The target is a JAB domain-containing protein from Methanogenium.

Target sequence: MNTDTVFSVPLPVLQFERTIRNLTDAEITGIFSMEGIHILTLHAVDTGVGFFTVIPVEMKEQIQGCILTHNHPSGRSFTKRDLEEASFFALAEIRVVGRFGIYSMKPGGVGWPAPRVIAEAFTSIEDDPDFQAEIDNFRFRTNQFRYAKGSVSGIERILSDILCERVATALNLTYRRSIRRDTGNTVLQA

Starting binder: MSPEDEEIAEFYARRFESLAESFPGLSAEQLKAVARELVERDAGLPGVRVALKRFFDRLDRAAQ

Backbone model:
Amino acid sequence: MNTDTVFSVPLPVLQFERTIRNLTDAEITGIFSMEGIHILTLHAVDTGVGFFTVIPVEMKEQIQGCILTHNHPSGRSFTKRDLEEASFFALAEIRVVGRFGIYSMKPGGVGWPAPRVIAEAFTSIEDDPDFQAEIDNFRFRTNQFRYAKGSVSGIERILSDILCERVATALNLTYRRSIRRDTGNTVLQA
Amino acid sequence: MSPEDEEIAEFYARRFESLAESFPGLSAEQLKAVARELVERDAGLPGVRVALKRFFDRLDRAAQ
Repeated sequence: MNTDTVFSVPLPVLQFERTIRNLTDAEITGIFSMEGIHILTLHAVDTGVGFFTVIPVEMKEQIQGCILTHNHPSGRSFTKRDLEEASFFALAEIRVVGRFGIYSMKPGGVGWPAPRVIAEAFTSIEDDPDFQAEIDNFRFRTNQFRYAKGSVSGIERILSDILCERVATALNLTYRRSIRRDTGNTVLQA
Repeated sequence: MSPEDEEIAEFYARRFESLAESFPGLSAEQLKAVARELVERDAGLPGVRVALKRFFDRLDRAAQ
């Protein structure tokens, strides 16, 4: 039996994601019940150099056990902030979509770790010298292949996915994704 | 301040700290403007007002 994919959510969630995943000039958040009832839509504040969203605290009880989805124009996976939010609101699932992929994070059998524990896991992995060396080597090799779409944003997307996988493993979270396969031509050419 | 108001203040304090960390190129005035917009729906809550005041005071001290 295979019931654990990024597509194992109510159809309204998938439909909403199709409307937001290709946005480049906005970040939009949708929150749905496990039954697919649309509860809330939020538009991120545009800071001029990026987007930032805060869910109103008054919604905490209404969205407990819900599914949150949002887009990242950059195509990156979850930030530390995303997972802290999932923990604080006790979400059943948090999702991020972009042009090249869908990412999903769920709590493990014991629930989400506290927001501070999540933040510490990110910091611990980011500060690991072996991880930093791997990132530096990856950036160096990738920077030798100059093409507009595969330059900085493509590198950062891949690195965010690796970081999220390590965080999920460390915290016993369920991380899944469906990433459109990049060809060597799109990644290796400048 | 009630325990609920303290929880709210802590939540927003962490979000404002994250905002500043995420966008280090923003000026104090830009950060204040974003912070006000972020909390527009919660602006009447005592915890939110406390968190905003503390954040603004910190930004003002850093700009000196």

Every structure and binding outcome here is a computer prediction, with nothing measured.

## Round 1

Claim: the binder with L26F and E37F is predicted to outperform the starting design. Agree or disagree?

Result: Disagree; it is predicted to bind far worse. Originally, the binder's loop residue Leu26 rests on target Thr47 and Val49, and its second-helix Glu37 on target Val45. The variant has no reliable pose, so neither ring can be singled out.

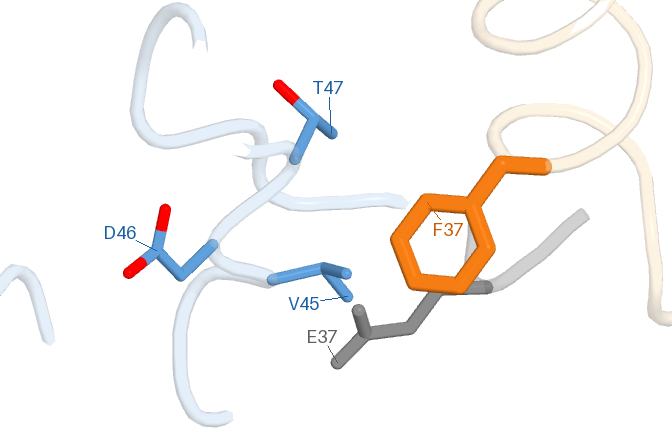
E37F near target Val45, Asp46 and Thr47, with the old side chain gray, the new one orange and target residues blue. Each close-up shows one of several predicted models, with close polar atoms joined by dashes; the text counts only contacts that most of the models share.

## Round 2

Do E21Q and L38M make a better or a worse binder?

Result: A worse one, by prediction, with no dependable pose. Gln cannot keep the salt bridge from the binder's first-helix Glu21 to target Lys80. Flexible Met may also fit less snugly than second-helix Leu38 against target Val45, Phe52, Thr53 and Val54.

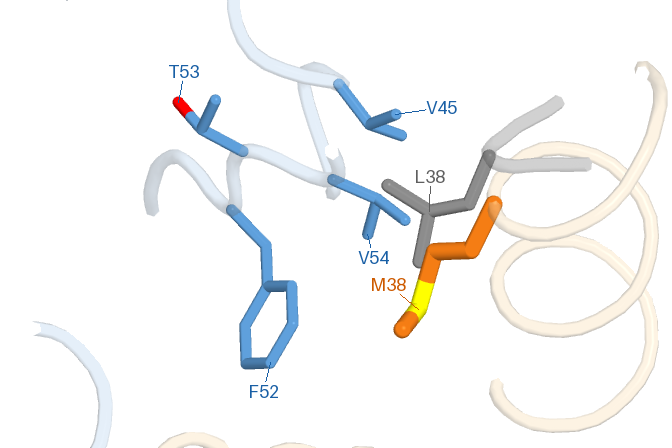
L38M beside target Val45, Phe52, Thr53 and Val54.

## Round 3

Compared with the incumbent, still the starting design, does the L19N and L26D version bind better?

Result: No, predicted binding declines sharply. Binder Leu19, in the first helix, lies against target Phe52, and binder Leu26 against target Thr47 and Val49. Polar replacements probably suit this greasy patch poorly, though the model finds no convincing pose to inspect.

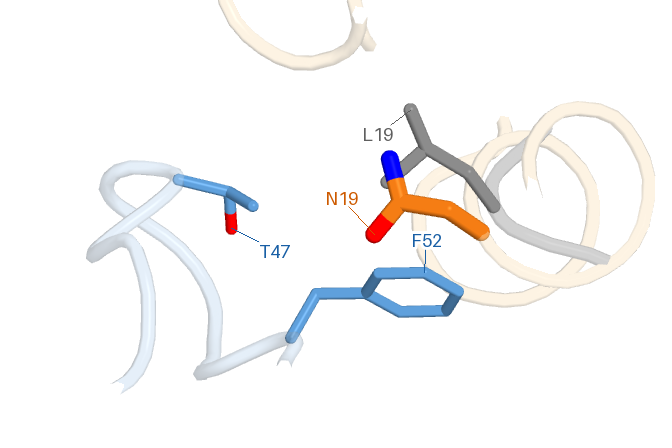
L19N, overlaid on the earlier design's pose, near target Thr47 and Phe52.

## Round 4

Do D42T and L45Y give the target a stronger partner?

Result: Yes, a far stronger one in the model. In the binder's loop, Leu45 has no steady contact, whereas Tyr45 lies against target Val57 and Glu58. Binder Thr42 keeps Asp's hydrogen bond to the target's Val57 backbone and trades a like-charge encounter with Glu58 for another hydrogen bond. Either edit could help, and both carry forward.

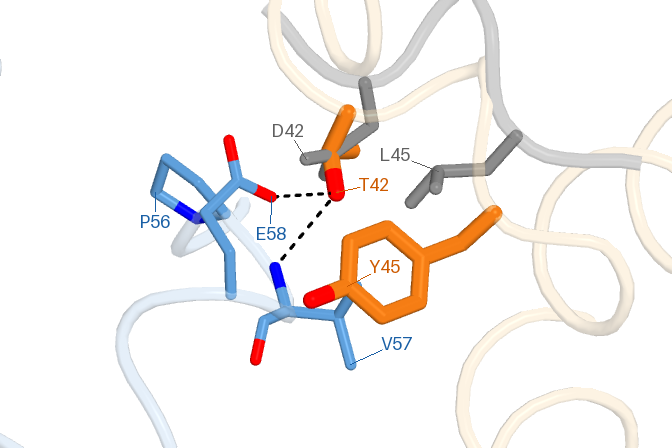
D42T and L45Y beside target Pro56, Val57 and Glu58.

## Round 5

Claim: Y12I with L19F improves on the new incumbent. Agree or disagree?

Result: Disagree; predicted binding is far worse. The binder's first-helix Tyr12 contacts target Val54, Val57 and Phe88 and hydrogen-bonds to the Ile55 and Val57 backbone. Shorter Ile, lacking a hydroxyl, only grazes Val57. Binder Phe19 keeps target Phe52 and adds Thr47, so losing Tyr seems the likelier cause.

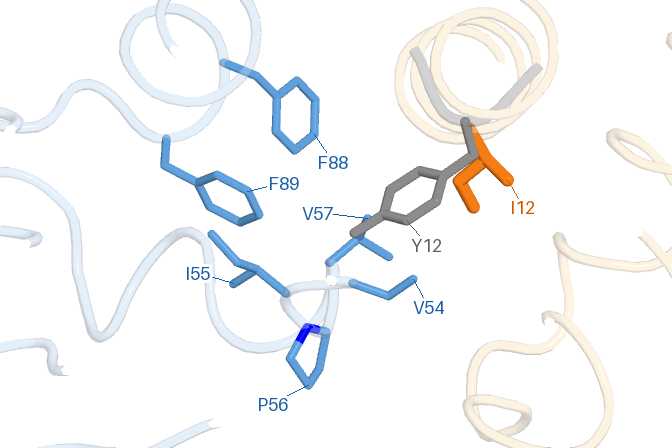
Y12I near target Val54, Ile55, Val57 and Phe88.

## Round 6

Does E37F alone make a better or a worse binder?

Result: A worse binder, as modelled. Like Glu, binder Phe37 touches only target Val45. Meanwhile, binder Thr42 loses its hydrogen bond to the target's Val57 backbone, and binder Leu38 leaves target Thr53. The ring may unsettle the fit without finding new surface.

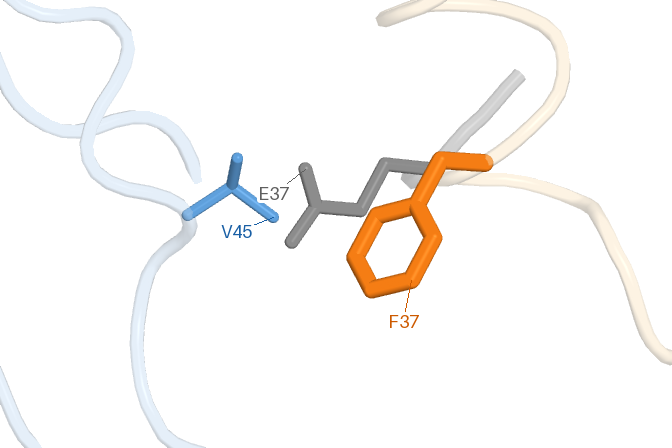
E37F beside target Val45.

## Round 7

Does binding improve with V34I and T42D?

Result: Yes, predicted binding improves, and both edits stay. The binder's second-helix Ile34 meets target Thr47, as Val did. Restored binder Asp42 hydrogen-bonds to the backbone of both target Val57 and Glu58, despite Glu58's like charge, and binder Arg41 gains a salt bridge to Glu58. Credit cannot be divided, but with Thr42 dispensable, Tyr45 looks like the source of round 4's gain.

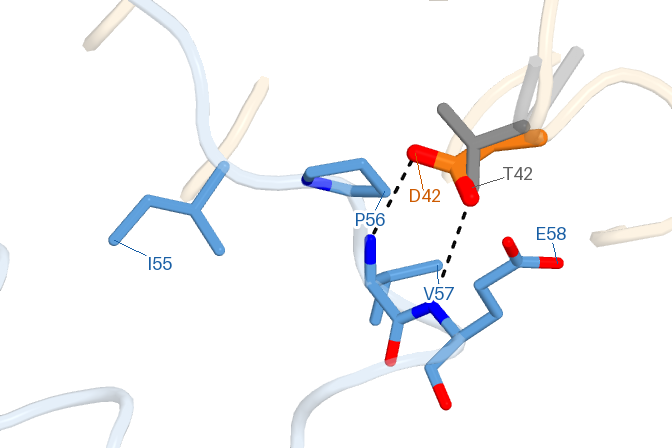
T42D beside target Pro56, Val57 and Glu58.

## Round 8

Do F11R and L38I give the target a stronger partner than the incumbent?

Result: No, a far weaker one is expected, and no trustworthy pose emerges. The binder's first-helix Phe11 sits against target Glu84, Glu85, Phe88 and Phe89. Arg may suit those rings poorly despite the nearby acids, while Ile's different branching could disturb binder Leu38's fit on target Val45, Phe52 and Val54.

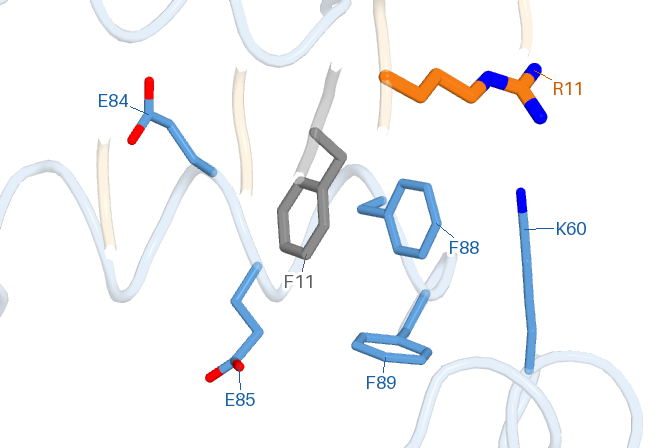
F11R near target Glu84, Glu85, Phe88 and Phe89.

## Round 9

Claim: the F11Y variant beats the incumbent. Agree or disagree?

Result: Disagree; the prediction is about equal, so Phe stays. Binder Tyr11 retains target Phe88 and Phe89, leaves Glu84, reaches Val54 and Val57, and hydrogen-bonds to Glu85 and the Ile55 backbone. Those bonds may merely repay the cost of taking a hydroxyl out of water.

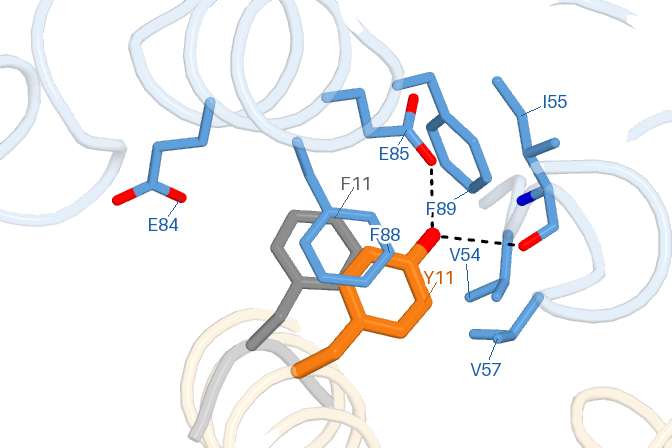
F11Y among target Ile55, Glu85, Phe88 and Phe89.

## Round 10

Do E7I and R41Y make a better or a worse binder?

Result: A far worse one, by prediction. The binder's first-helix Glu7 leans on target Phe88, while its loop residue Arg41 touches target Pro56 and pairs with Glu58. Tyr cannot form that salt bridge, but with the variant's placement uncertain, the cause remains open.

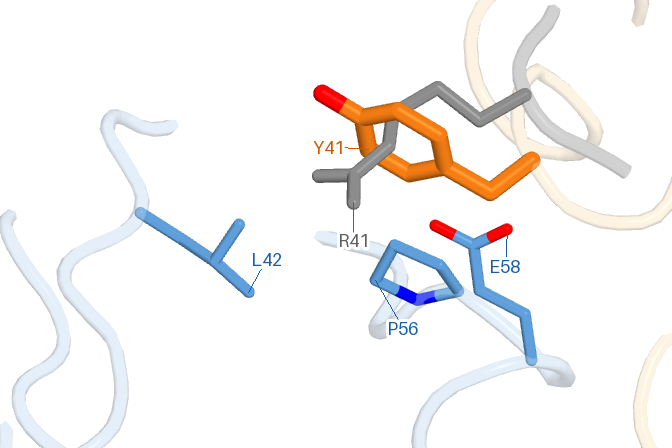
R41Y, overlaid on the earlier design's pose, near target Pro56 and Glu58.

## Round 11

Does the I8M and F11Y version show improved binding?

Result: No, modelled binding declines. The binder's first-helix Met8 touches target Val57, as Ile did, and Tyr11 repeats its round 9 contacts. However, binder Arg41 and Asp42 lose their bonds to target Glu58. Since F11Y alone is neutral, flexible Met is the likely liability.

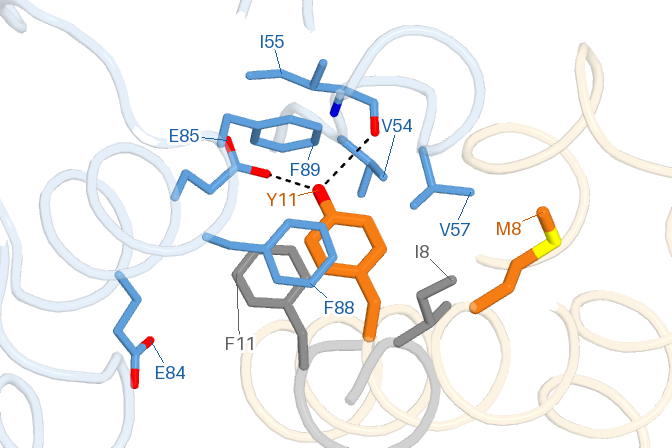
F11Y and I8M near target Val57, Glu85, Phe88 and Phe89.

## Round 12

Do L26D and I34V give the target a stronger partner?

Result: No, a far weaker one is predicted. Binder Val34 still meets target Thr47, but Asp26 gives up Leu's contact with target Val49, and binder Phe23 leaves target Gly50 and Phe52. As in round 3, a charge may be unwelcome at this nonpolar patch, though reversing V34I could contribute.

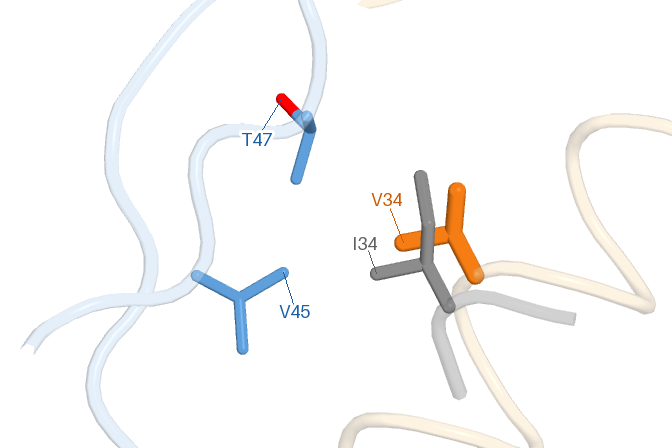
I34V near target Val45 and Thr47.

## Round 13

Claim: the R14L variant is a better binder than the incumbent. Agree or disagree?

Result: Agree, it is predicted to bind better, and the edit is kept. The binder's first-helix Arg14 pairs with target Glu84 but sits near positive Lys80. Leu instead nestles against target Glu84, Pro115 and Arg116, and binder Glu17 gains a salt bridge to Arg116. Nonpolar packing and reduced repulsion apparently outweigh the lost pairing.

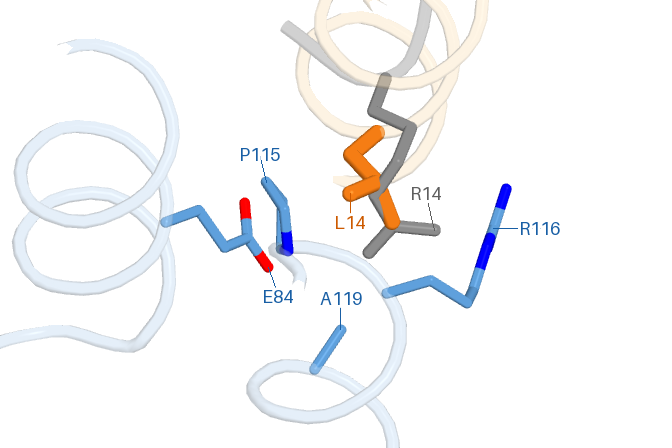
R14L beside target Glu84, Pro115 and Arg116.

## Round 14

Do Y12W and A13S make a better or a worse binder?

Result: Neither; predicted binding stays comparable, and neither edit is kept. Binder Tyr12 now only brushes target Val54 and Val57, and Trp settles against Val54. Next door, Ser13 skims target Arg116, as Ala did. Another large aromatic seems acceptable at binder position 12.

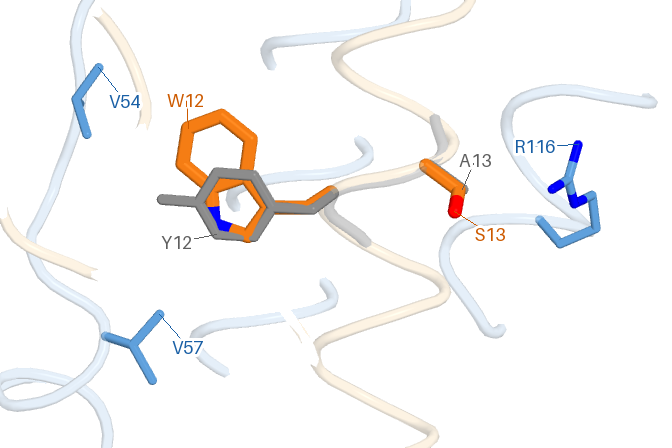
Y12W and A13S near target Val54, Val57 and Arg116.

## Round 15

Compared with the incumbent, does I8L improve binding?

Result: No, computed binding is on a par, so Ile stays. Both side chains contact target Val57 and Phe88, suggesting that either branched shape fits. Binder Glu7 loses a salt bridge to target Lys60 at no evident cost.

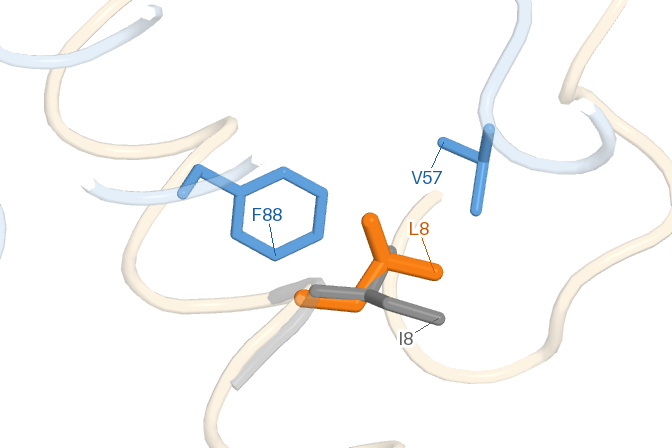
I8L beside target Val57 and Phe88.

## Round 16

Does D42E give the target a stronger partner?

Result: No, a far weaker one in the model. Binder Glu42 preserves Asp's contacts with target Pro56 and Val57, including the backbone hydrogen bond. Yet binder Phe23, Glu37 and Arg41 lose target Phe52, Val45 and Pro56, respectively. The longer side chain may hold its bond by displacing the binder.

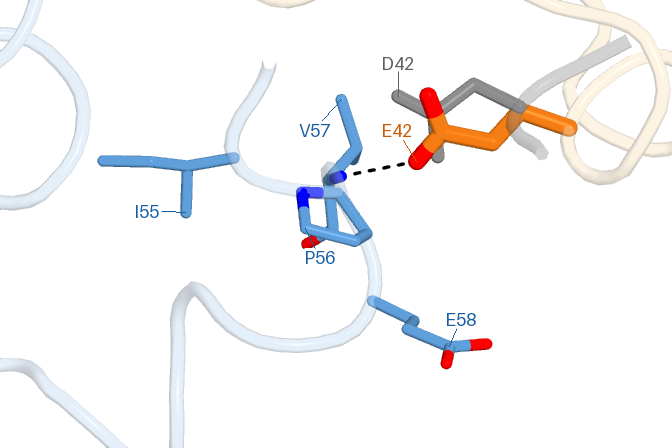
D42E beside target Pro56, Val57 and Glu58.

## Round 17

Claim: E7A with F23N improves on the incumbent. Agree or disagree?

Result: Disagree; predicted binding is about equal, and the incumbent stands. Binder Ala7 forfeits the salt bridge to target Lys60 and hardly reaches Phe88. In the binder's loop, Asn23 keeps target Val49 but loses Phe52. The contacts do not explain why these losses cost so little.

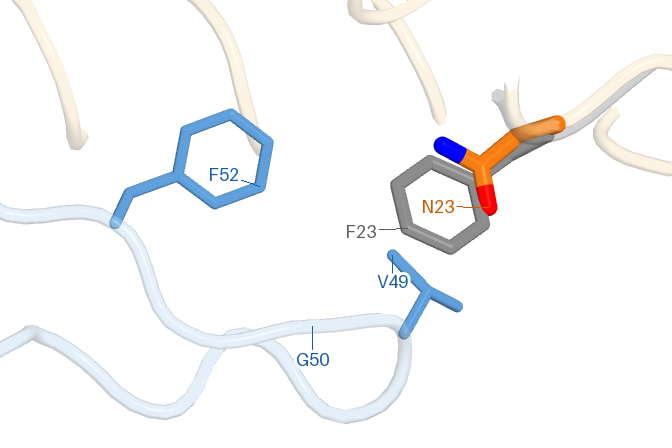
F23N near target Val49, Gly50 and Phe52.

## Round 18

Do F11Y and Y45K make a better or a worse binder?

Result: A far worse binder is predicted. Binder Tyr11 keeps Phe's contacts and adds target Val57. Binder Lys45 touches target Val57 and Glu58, but loses Tyr's hydrogen bond to the Glu58 backbone and forms no salt bridge. With F11Y neutral on an earlier incumbent, losing Tyr45 is the likelier cause.

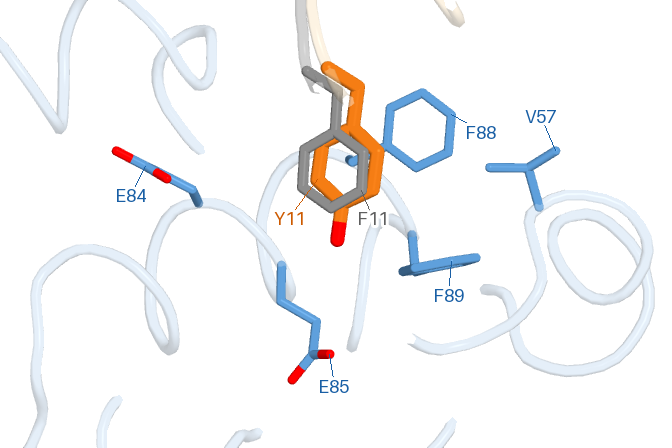
F11Y near target Val57, Glu85, Phe88 and Phe89.

## What does this target want from a binder?

The best design comes from round 13 and differs from the start by R14L, V34I and L45Y. It has a confidently modelled interface and far better predicted binding.

Final binder: MSPEDEEIAEFYALRFESLAESFPGLSAEQLKAIARELVERDAGYPGVRVALKRFFDRLDRAAQ

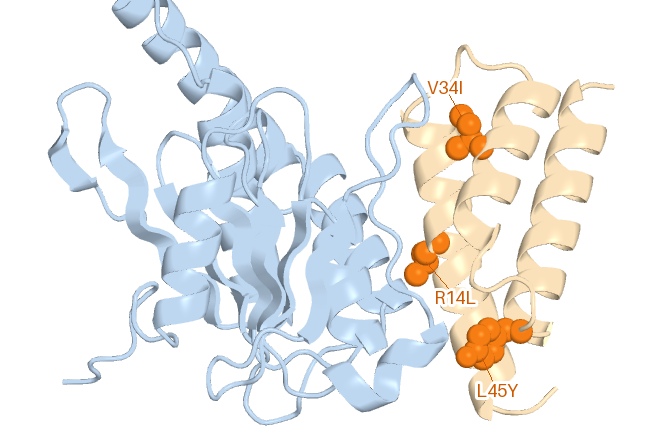
The final complex, with the target pale blue, the binder pale orange and side chains that differ from the start as orange spheres.

Along the binder's first helix, the predictions favor Ile or Leu at 8 against target Val57 and Phe88, Phe or Tyr at 11 against target Phe88 and Phe89, and a large aromatic at 12. They prefer Leu to Arg at 14, beside target Pro115 and Arg116, with nearby binder acids pairing with Arg116 and Lys80.

Designs that fare well keep binder Leu19, Leu26 and Leu38 on the target's nonpolar stretch from Val49 to Val54, though these positions are tested only in paired edits. Binder positions 7 and 23 appear more forgiving.

Against target Pro56 to Glu58, the predictions favor a short hydrogen-bonding side chain, Asp or Thr, at binder position 42 and Tyr at 45. They argue most directly against Glu at 42 and Phe at 37 and, from paired edits, against Met at 8, Asp at 26 and Lys at 45.